Designing an antibody Fv against a GIY-YIG domain-containing protein

The target is a GIY-YIG domain-containing protein from a marine sediment metagenome: MREKTFKNSPKGRSELPSRAGEYILLGKFGNEVYKGRTDNFRRKIKEHHYDKSKIFSYIKIKYGKEYNNDN

The starting Fv, with VH and VL each numbered sequentially: VH: EVQLVESGAEVKKPGASVKVSCKASGYTSTDSVVTWVRQAPGQGLEWMGWIDPEDGETNYAQRLQGRVTMTTDTSTSTAYMELRSLRSDDTAVYYCARVDMELLFETGEWYEPWGQGTLVTVSS VL: DIQMTQSPSSLSASVGDRVTITCRASQSVGKDLNWYQQKPGKAPKLLISAASNLQSGVPSRFSGSGSGTDFTLTISSLQPDDFATYYCQQIKNDTATFGQGTKLEIK

Folding the sequences together gives this model.
């Protein structure tokens, strides 16, 4: 299992892997805004970025072999 | 491990401006905002706003919009807060604070160092 | 801005007492609520983040609870070192607002 954190910027979003796993959206203060699971980080975070009801500045992802299932 | 050191006390007349500095020492990260908070004598804490050193993005408290400017100099790891058109009720201790995002991301531990505070006195 | 109202504004208590301080937000902040302790002449010290997460080095007699609009800081058995002013702070949507503070004094 691997963890990595990305900035919610055009560059940071473009660096997200198209992989399955869990993620946490964080605000400017590091506070948790939303938590979820996806089969594709890049697609899911793009959806959240355009969802104007969510304000977040960082994306922490957890991924690896254990997340390569149908969830 | 991060220490925040603020500039020295200042005495100003009404109508003047003040610029307080906040220098980070130790390991420096550009991932977290620098938050400014003030406290008038005998009063509570008032959030003033933050600046994101990475891109210069700011968010100011509504009461201070138009009178405050926050900037950073990443080459010196220093944040600045400038308050213009000073009034006597701007007399306060001005603090900077910052969440250690590397520690938070790595361990989940929330660590928020604060500067020692800068007294700004506005008197006629 | 989200307004935060603390209650009571001041409180007298004795060592060993159980103390409860409340904080109410003008709109929901979820769990985006911090508690700070401040002693005279010093910067505030973060005690609790995310409504209930006790910070490293903070005694276990401190606890926080609540979500949404209503939050509580509890000191289960007051010690001499706990006489201070306490502030809640909301951090929802990249903004912050402090409550007015609660001064806790020795009886």
């Amino acid at each position: 299992m691997r963890e990595k954190t990305f900035k919610n910027s055009p560059k940071g979003r473009s660096e997200l892997p198209s992989r399955a796993g869990e993620y946490i959206l964080l605000g400017k203060f590091g506070n948790e805004v939303y938590k979820g699971r996806t089969d594709n980080f890049r697609r899911k975070i793009k959806e959240h970025h355009y969802d104007k009801s969510k304000i977040f500045s960082y994306i922490k992802i957890k991924y690896g072999k254990e997340y390569n299932n149908d969830n | 491990e991060v220490q925040l050191v603020e500039s020295g006390a200042e005495v100003k007349k009404p109508g003047a401006s003040v610029k307080v500095s906040c220098k980070a020492s130790g390991y420096t990260s550009t991932d977290s905002v620098v938050t400014w908070v003030r406290q008038a004598p005998g009063q509570g804490l008032e959030w003033m706003g933050w600046i994101d050193p990475e891109d210069g993005e700011t968010n100011y408290a509504q009461r201070l919009q138009g009178r405050v400017t926050m900037t950073t100099d990443t080459s010196t790891s220093t944040a600045y807060m400038e308050l213009r058109s000073l009034r006597s009720d701007d007399t306060a201790v001005y603090y900077c604070a910052r969440v250690d995002m590397e520690l938070l991301f790595e361990t989940g531990e929330w660590y928020e160092p604060w500067g020692q505070g800068t007294l700004v006195t506005v008197s006629s | 801005d989200i307004q935060m109202t603390q209650s009571p504004s001041s409180l007298s208590a004795s060592v060993g007492d159980r103390v409860t301080i409340t904080c109410r937000a003008s709109q929901s902040v979820g769990k985006d609520l911090n508690w700070y302790q401040q002693k005279p002449g010093k910067a505030p010290k973060l005690l609790i983040s995310a409504a209930s997460n006790l910070q490293s080095g903070v005694p276990s007699r401190f606890s926080g609870s609540g979500s949404g609009t209503d939050f509580t800081l509890t000191i289960s058995s007051l010690q001499p070192d706990d006489f201070a002013t306490y502030y809640c702070q909301q951090i929802k949507n990249d903004t912050a607002t402090f409550g007015q503070g609660t001064k806790l004094e020795i009886k």

All structures and outcomes here are computed rather than measured, so real binding may differ.

Problem: What happens when VL D94R reverses a charge in CDR-L3?

Solution: The change is predicted to weaken binding greatly. VL D94 rests against target K28 and hydrogen-bonds to its backbone, whereas the variant cannot be placed reliably. Arginine probably repels that lysine. The starting Fv remains the parent sequence.

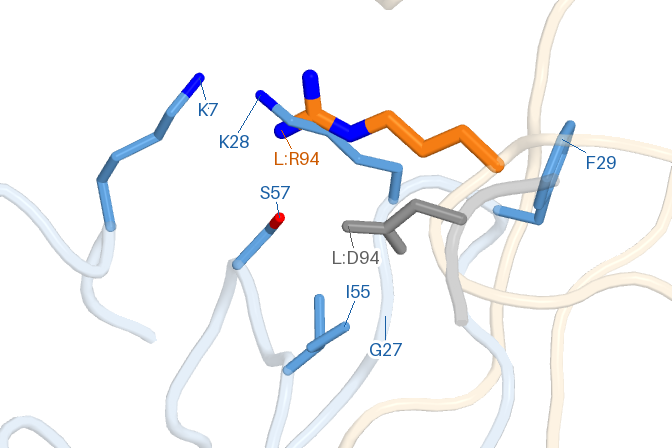
VL D94R overlaid on the earlier pose near target K28, F29 and I55, with the old side chain gray, the new one orange and target residues blue. These views use one predicted model apiece and draw its polar contacts as dashes; the text follows the consensus of the predictions, so the two can differ.

Problem: How does VH W50R, in CDR-H2, affect binding?

Solution: Predicted binding weakens sharply, and the change is dropped. The tryptophan lies against target K28 and F29, but with arginine no dependable pose emerges. A flexible cation seems a poor substitute for a broad ring beside a lysine and a phenylalanine.

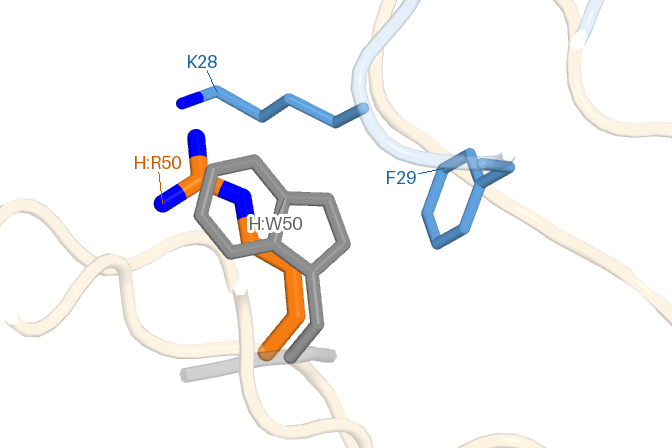
VH W50R beside target K28 and F29.

Problem: What does shortening a CDR-H2 acid with VH E54D do?

Solution: It is predicted to strengthen binding, and this variant becomes the parent sequence. Both acids touch target K7 and form a salt bridge with it, so the contacts do not explain the gain. Aspartate may give up less flexibility to make the same pairing.

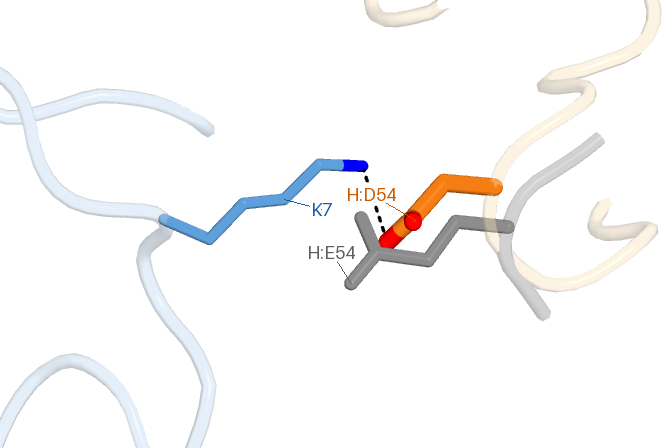
VH E54D beside target K7.

Problem: What follows from combining VH V33E in CDR-H1 with VH M101F and W110S in CDR-H3?

Solution: Together they are predicted to weaken binding severely and are discarded. In the parent sequence, VH V33 touches target K28 and F29, VH M101 meets target F29, G30 and Y58, and VH W110 covers target G30 and N31. The variant's placement is uncertain. Buried charge, crowding or lost aromatic surface could each contribute.

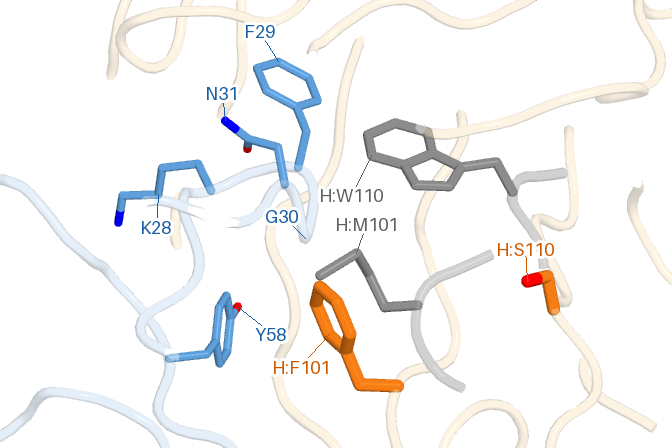
VH M101F and W110S with target K28, F29, G30, N31 and Y58.

Problem: How does a variant with VH T35I, VH F105Q and VL I91K compare?

Solution: Modelled binding is far weaker, so the parent sequence stays. VH T35 only grazes target F29, but VH F105 in CDR-H3 lies on target T5, L26 and Y58, and VL I91 meets target F29 and N31. The variant has no trustworthy pose. Making two hydrophobic contact residues polar is a plausible cause, though no change is isolated.

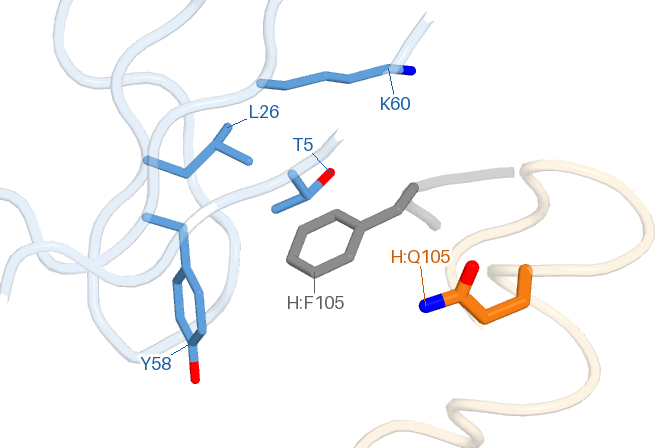
VH F105Q overlaid on the earlier pose near target T5, L26, Y58 and K60.

Problem: What about VH F105Y together with VL I91V and D94N?

Solution: This set is predicted to weaken binding greatly and is left behind. The tyrosine meets target E3 and K60 instead of T5, L26 and Y58, while both VL positions keep their partners. VH L104 leaves target G30, and VL A96 gains target F29. The added hydroxyl may displace the ring, but the VL changes could also matter.

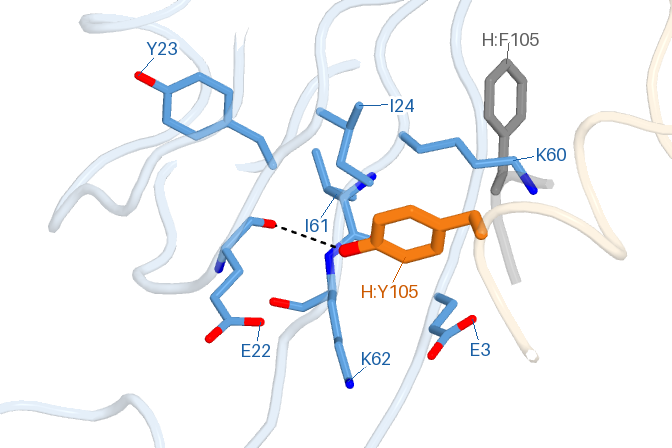
VH F105Y near target E3 and K60, with the old binder overlaid on the new pose.

Problem: What is the effect of VL I91P alone, in CDR-L3?

Solution: A steep weakening of binding is predicted, so isoleucine stays. It contacts target F29 and N31, whereas the proline variant finds no convincing pose. Proline has less reach and restricts the backbone, which may distort the loop.

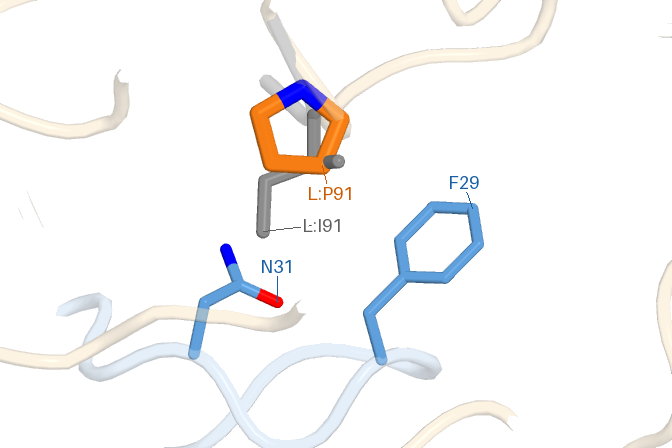
VL I91P overlaid on the earlier pose beside target F29 and N31.

Problem: Does lengthening a CDR-L1 acid with VL D32E make a difference?

Solution: Predicted binding is about the same, and the change is not kept. Glutamate preserves the hydrogen bond to target N31 but no longer packs against it, while VL I91 gains a backbone hydrogen bond to that asparagine. These differences may cancel.

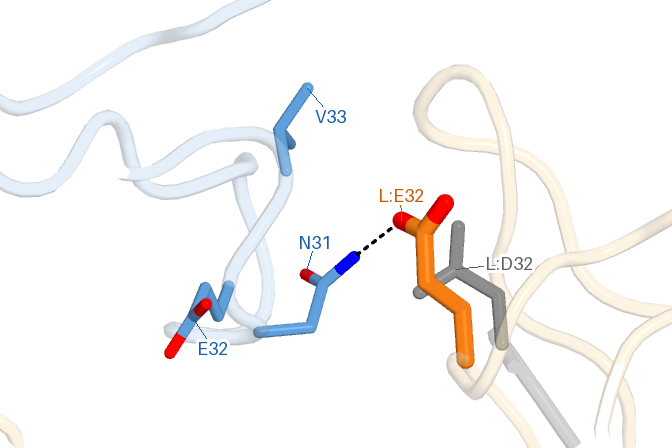
VL D32E beside target N31, E32 and V33.

Problem: How does VL I91M fare in CDR-L3?

Solution: Methionine is predicted to strengthen binding and enters the parent sequence. It keeps target F29 but loses N31. VL K92 gains a hydrogen bond to the backbone of target E32, VL A96 reaches target F29, and VH F105 replaces VH M101, L104 and W110 against target G30. A flexible hydrophobic side chain may let the loops settle differently.

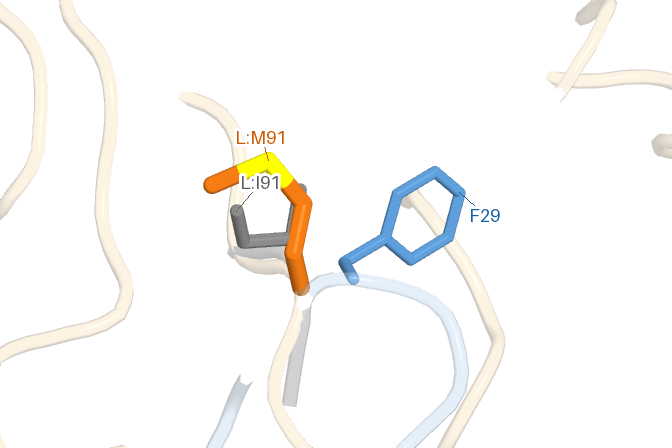
VL I91M beside target F29, with the old binder overlaid on the new pose.

Problem: What happens when VH D31L makes a CDR-H1 position nonpolar?

Solution: Binding is expected to weaken greatly, so aspartate is retained. VH D31 hydrogen-bonds to target Y58, while leucine finds no consistent partner. Among other shifts, VH M101 leaves target F29 and VL K92 loses target E32. Removing the polar contact may unsettle the wider interface.

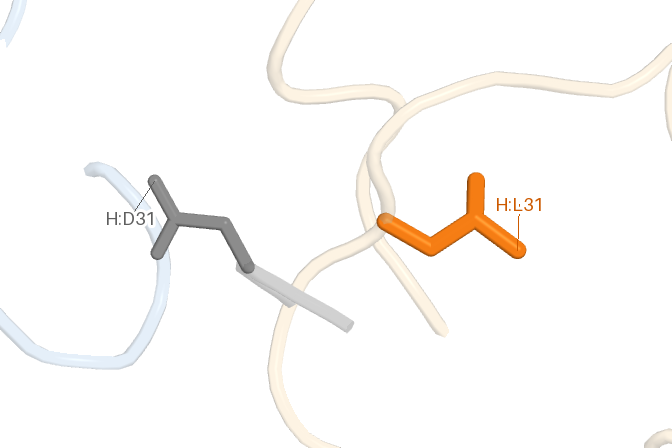
VH D31L with the old binder overlaid on the new pose and no target residue near enough to draw.

Problem: What does one extra carbon do in VH V33I?

Solution: It is predicted to weaken binding sharply and is not adopted. Like valine, isoleucine touches target K28 and F29. However, VH W110 loses target F29, VH F105 loses target G30 and VL K92 loses target E32, although VL D32 gains a hydrogen bond to target N31. This CDR-H1 site may have little spare room.

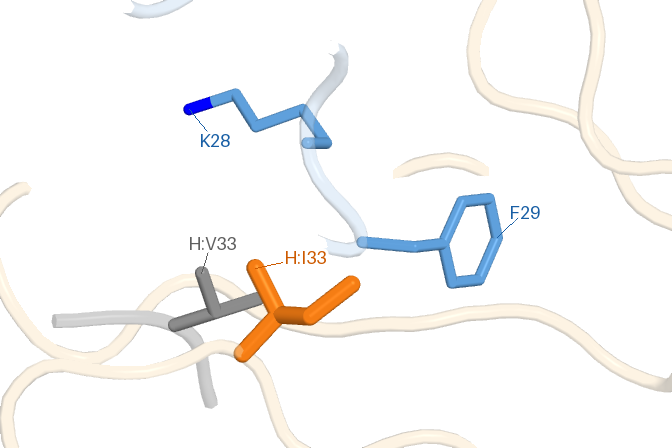
VH V33I beside target K28 and F29.

Problem: How do VH M101L, VL N53R and VL K92Y act together?

Solution: Computed binding weakens greatly, leaving the parent sequence in place. VH L101 keeps target Y58 but loses F29, and VL Y92 trades the hydrogen bond to target E32 for contact with N31. VL position 53, in CDR-L2, has no regular partner before or after. VL A96 also leaves target F29, while VH D55 gains a salt bridge to target K7. Thinner packing around target F29 may be responsible.

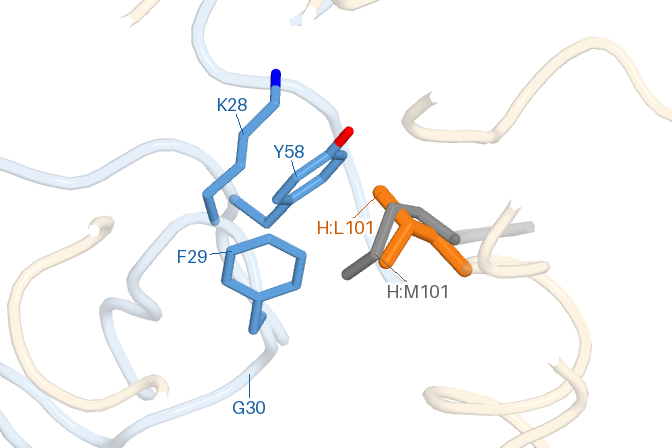
VH M101L with target K28, F29, G30 and Y58.

Problem: What results from VH V33F, VH M101P and VL A96W?

Solution: The trio is predicted to weaken binding drastically and is set aside. All three original residues touch target F29, with VH V33 also meeting target K28 and VH M101 target Y58. No reliable arrangement emerges for the variant. The larger rings may crowd the site, and proline may bend CDR-H3.

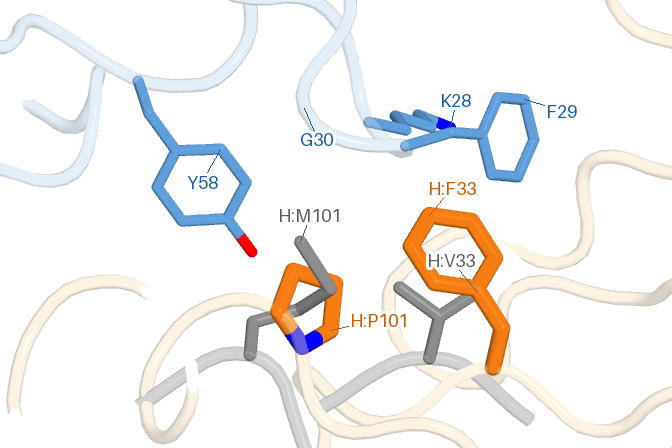
VH V33F and M101P with target K28, F29, G30 and Y58.

Problem: What if VH V99L and M101L, in CDR-H3, accompany the reversion VL M91I?

Solution: The combination is predicted to strengthen binding and becomes the parent sequence. VH L99 reaches target F29, where valine has no steady contact. VH L101 keeps target F29 and Y58, and VL I91 keeps target F29. VH D55 gains a salt bridge to target K7 and VL D32 a hydrogen bond to target N31, while VH F105, VH W110 and VL K92 lose target G30, F29 and E32, respectively. A closer fit around the phenylalanine is plausible, but no single change can be credited.

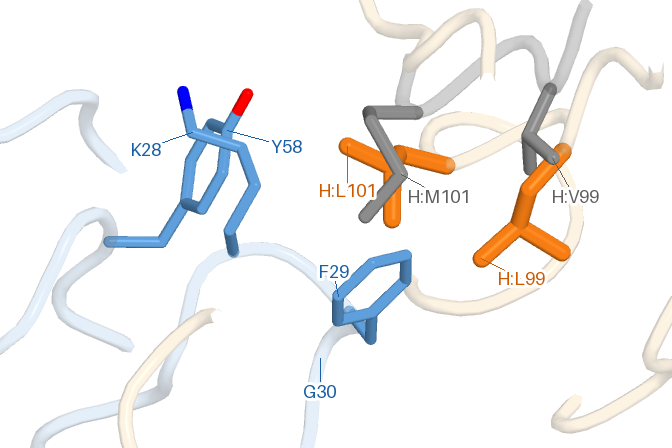
VH V99L and M101L with target K28, F29, G30 and Y58.

Problem: Where do VH T35Y, VH L99Q and VL D94W lead?

Solution: They are predicted to weaken binding greatly, and none is kept. VH Y35 now presses on target F29, but VH Q99 hardly reaches that ring and VH L101 loses it. VL W94 touches target K28 and I55 without the former backbone hydrogen bond. The new packing apparently cannot offset these losses.

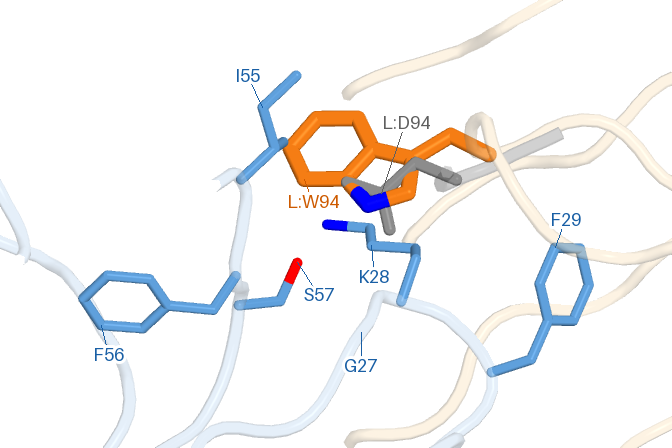
VL D94W near target K28, F29 and I55.

Problem: What does a shorter side chain do in VH L101V?

Solution: Predicted binding weakens steeply, so leucine stays. Leucine spans target F29 and Y58, whereas valine only brushes Y58. VH V33 and L99 also lose target F29, and contacts around target K7 rearrange. Valine seems too short to support this hydrophobic cluster.

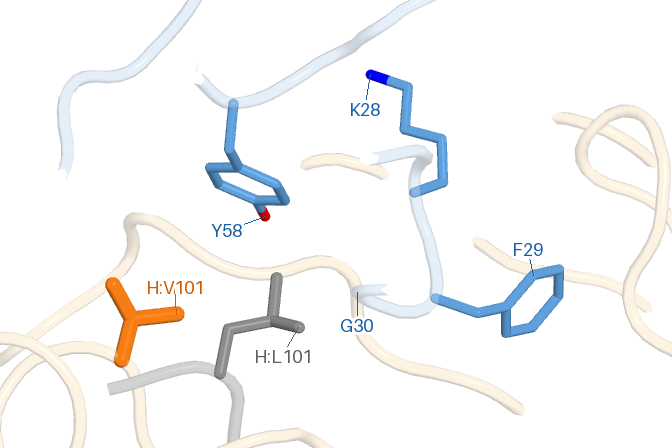
VH L101V with target K28, F29, G30 and Y58.

The best design overall carries VH E54D, V99L and M101L and is predicted to bind far more strongly than the start: VH: EVQLVESGAEVKKPGASVKVSCKASGYTSTDSVVTWVRQAPGQGLEWMGWIDPDDGETNYAQRLQGRVTMTTDTSTSTAYMELRSLRSDDTAVYYCARLDLELLFETGEWYEPWGQGTLVTVSS VL: DIQMTQSPSSLSASVGDRVTITCRASQSVGKDLNWYQQKPGKAPKLLISAASNLQSGVPSRFSGSGSGTDFTLTISSLQPDDFATYYCQQIKNDTATFGQGTKLEIK

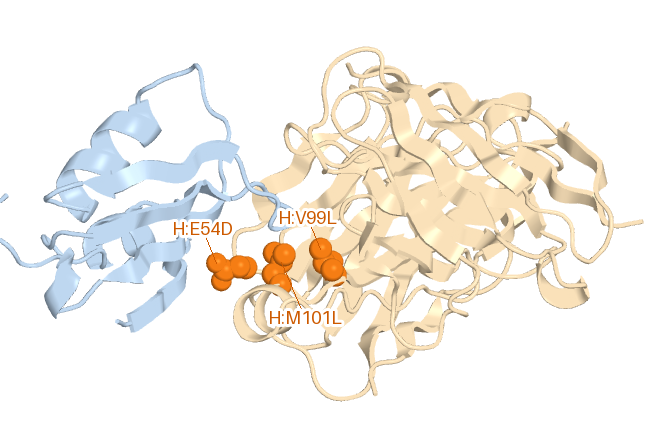
The final complex, with the target pale blue, the binder pale orange and side chains that differ from the start as orange spheres.

The predictions favor a close hydrophobic fit around target F29, built from VH V33, W50, L99 and L101 with VL I91 and A96. Size appears important: valine suits VH 33 better than isoleucine, leucine suits VH 101 better than valine, and VL 91 accepts isoleucine or methionine. VH F105 adds a nonpolar ring against target T5, L26 and Y58.

Around this core, they favor acids. VH D52, D54 and D55 pair with target K7, and VH D52 and E57 with target K28. VL D94 hydrogen-bonds to the backbone of target K28, and VL D32 to target N31. The predictions argue against arginine at VH 50 or VL 94, proline at VL 91 and leucine at VH 31. Less certainly, because those changes come in groups, they also disfavor adding polar or much bulkier side chains around target F29.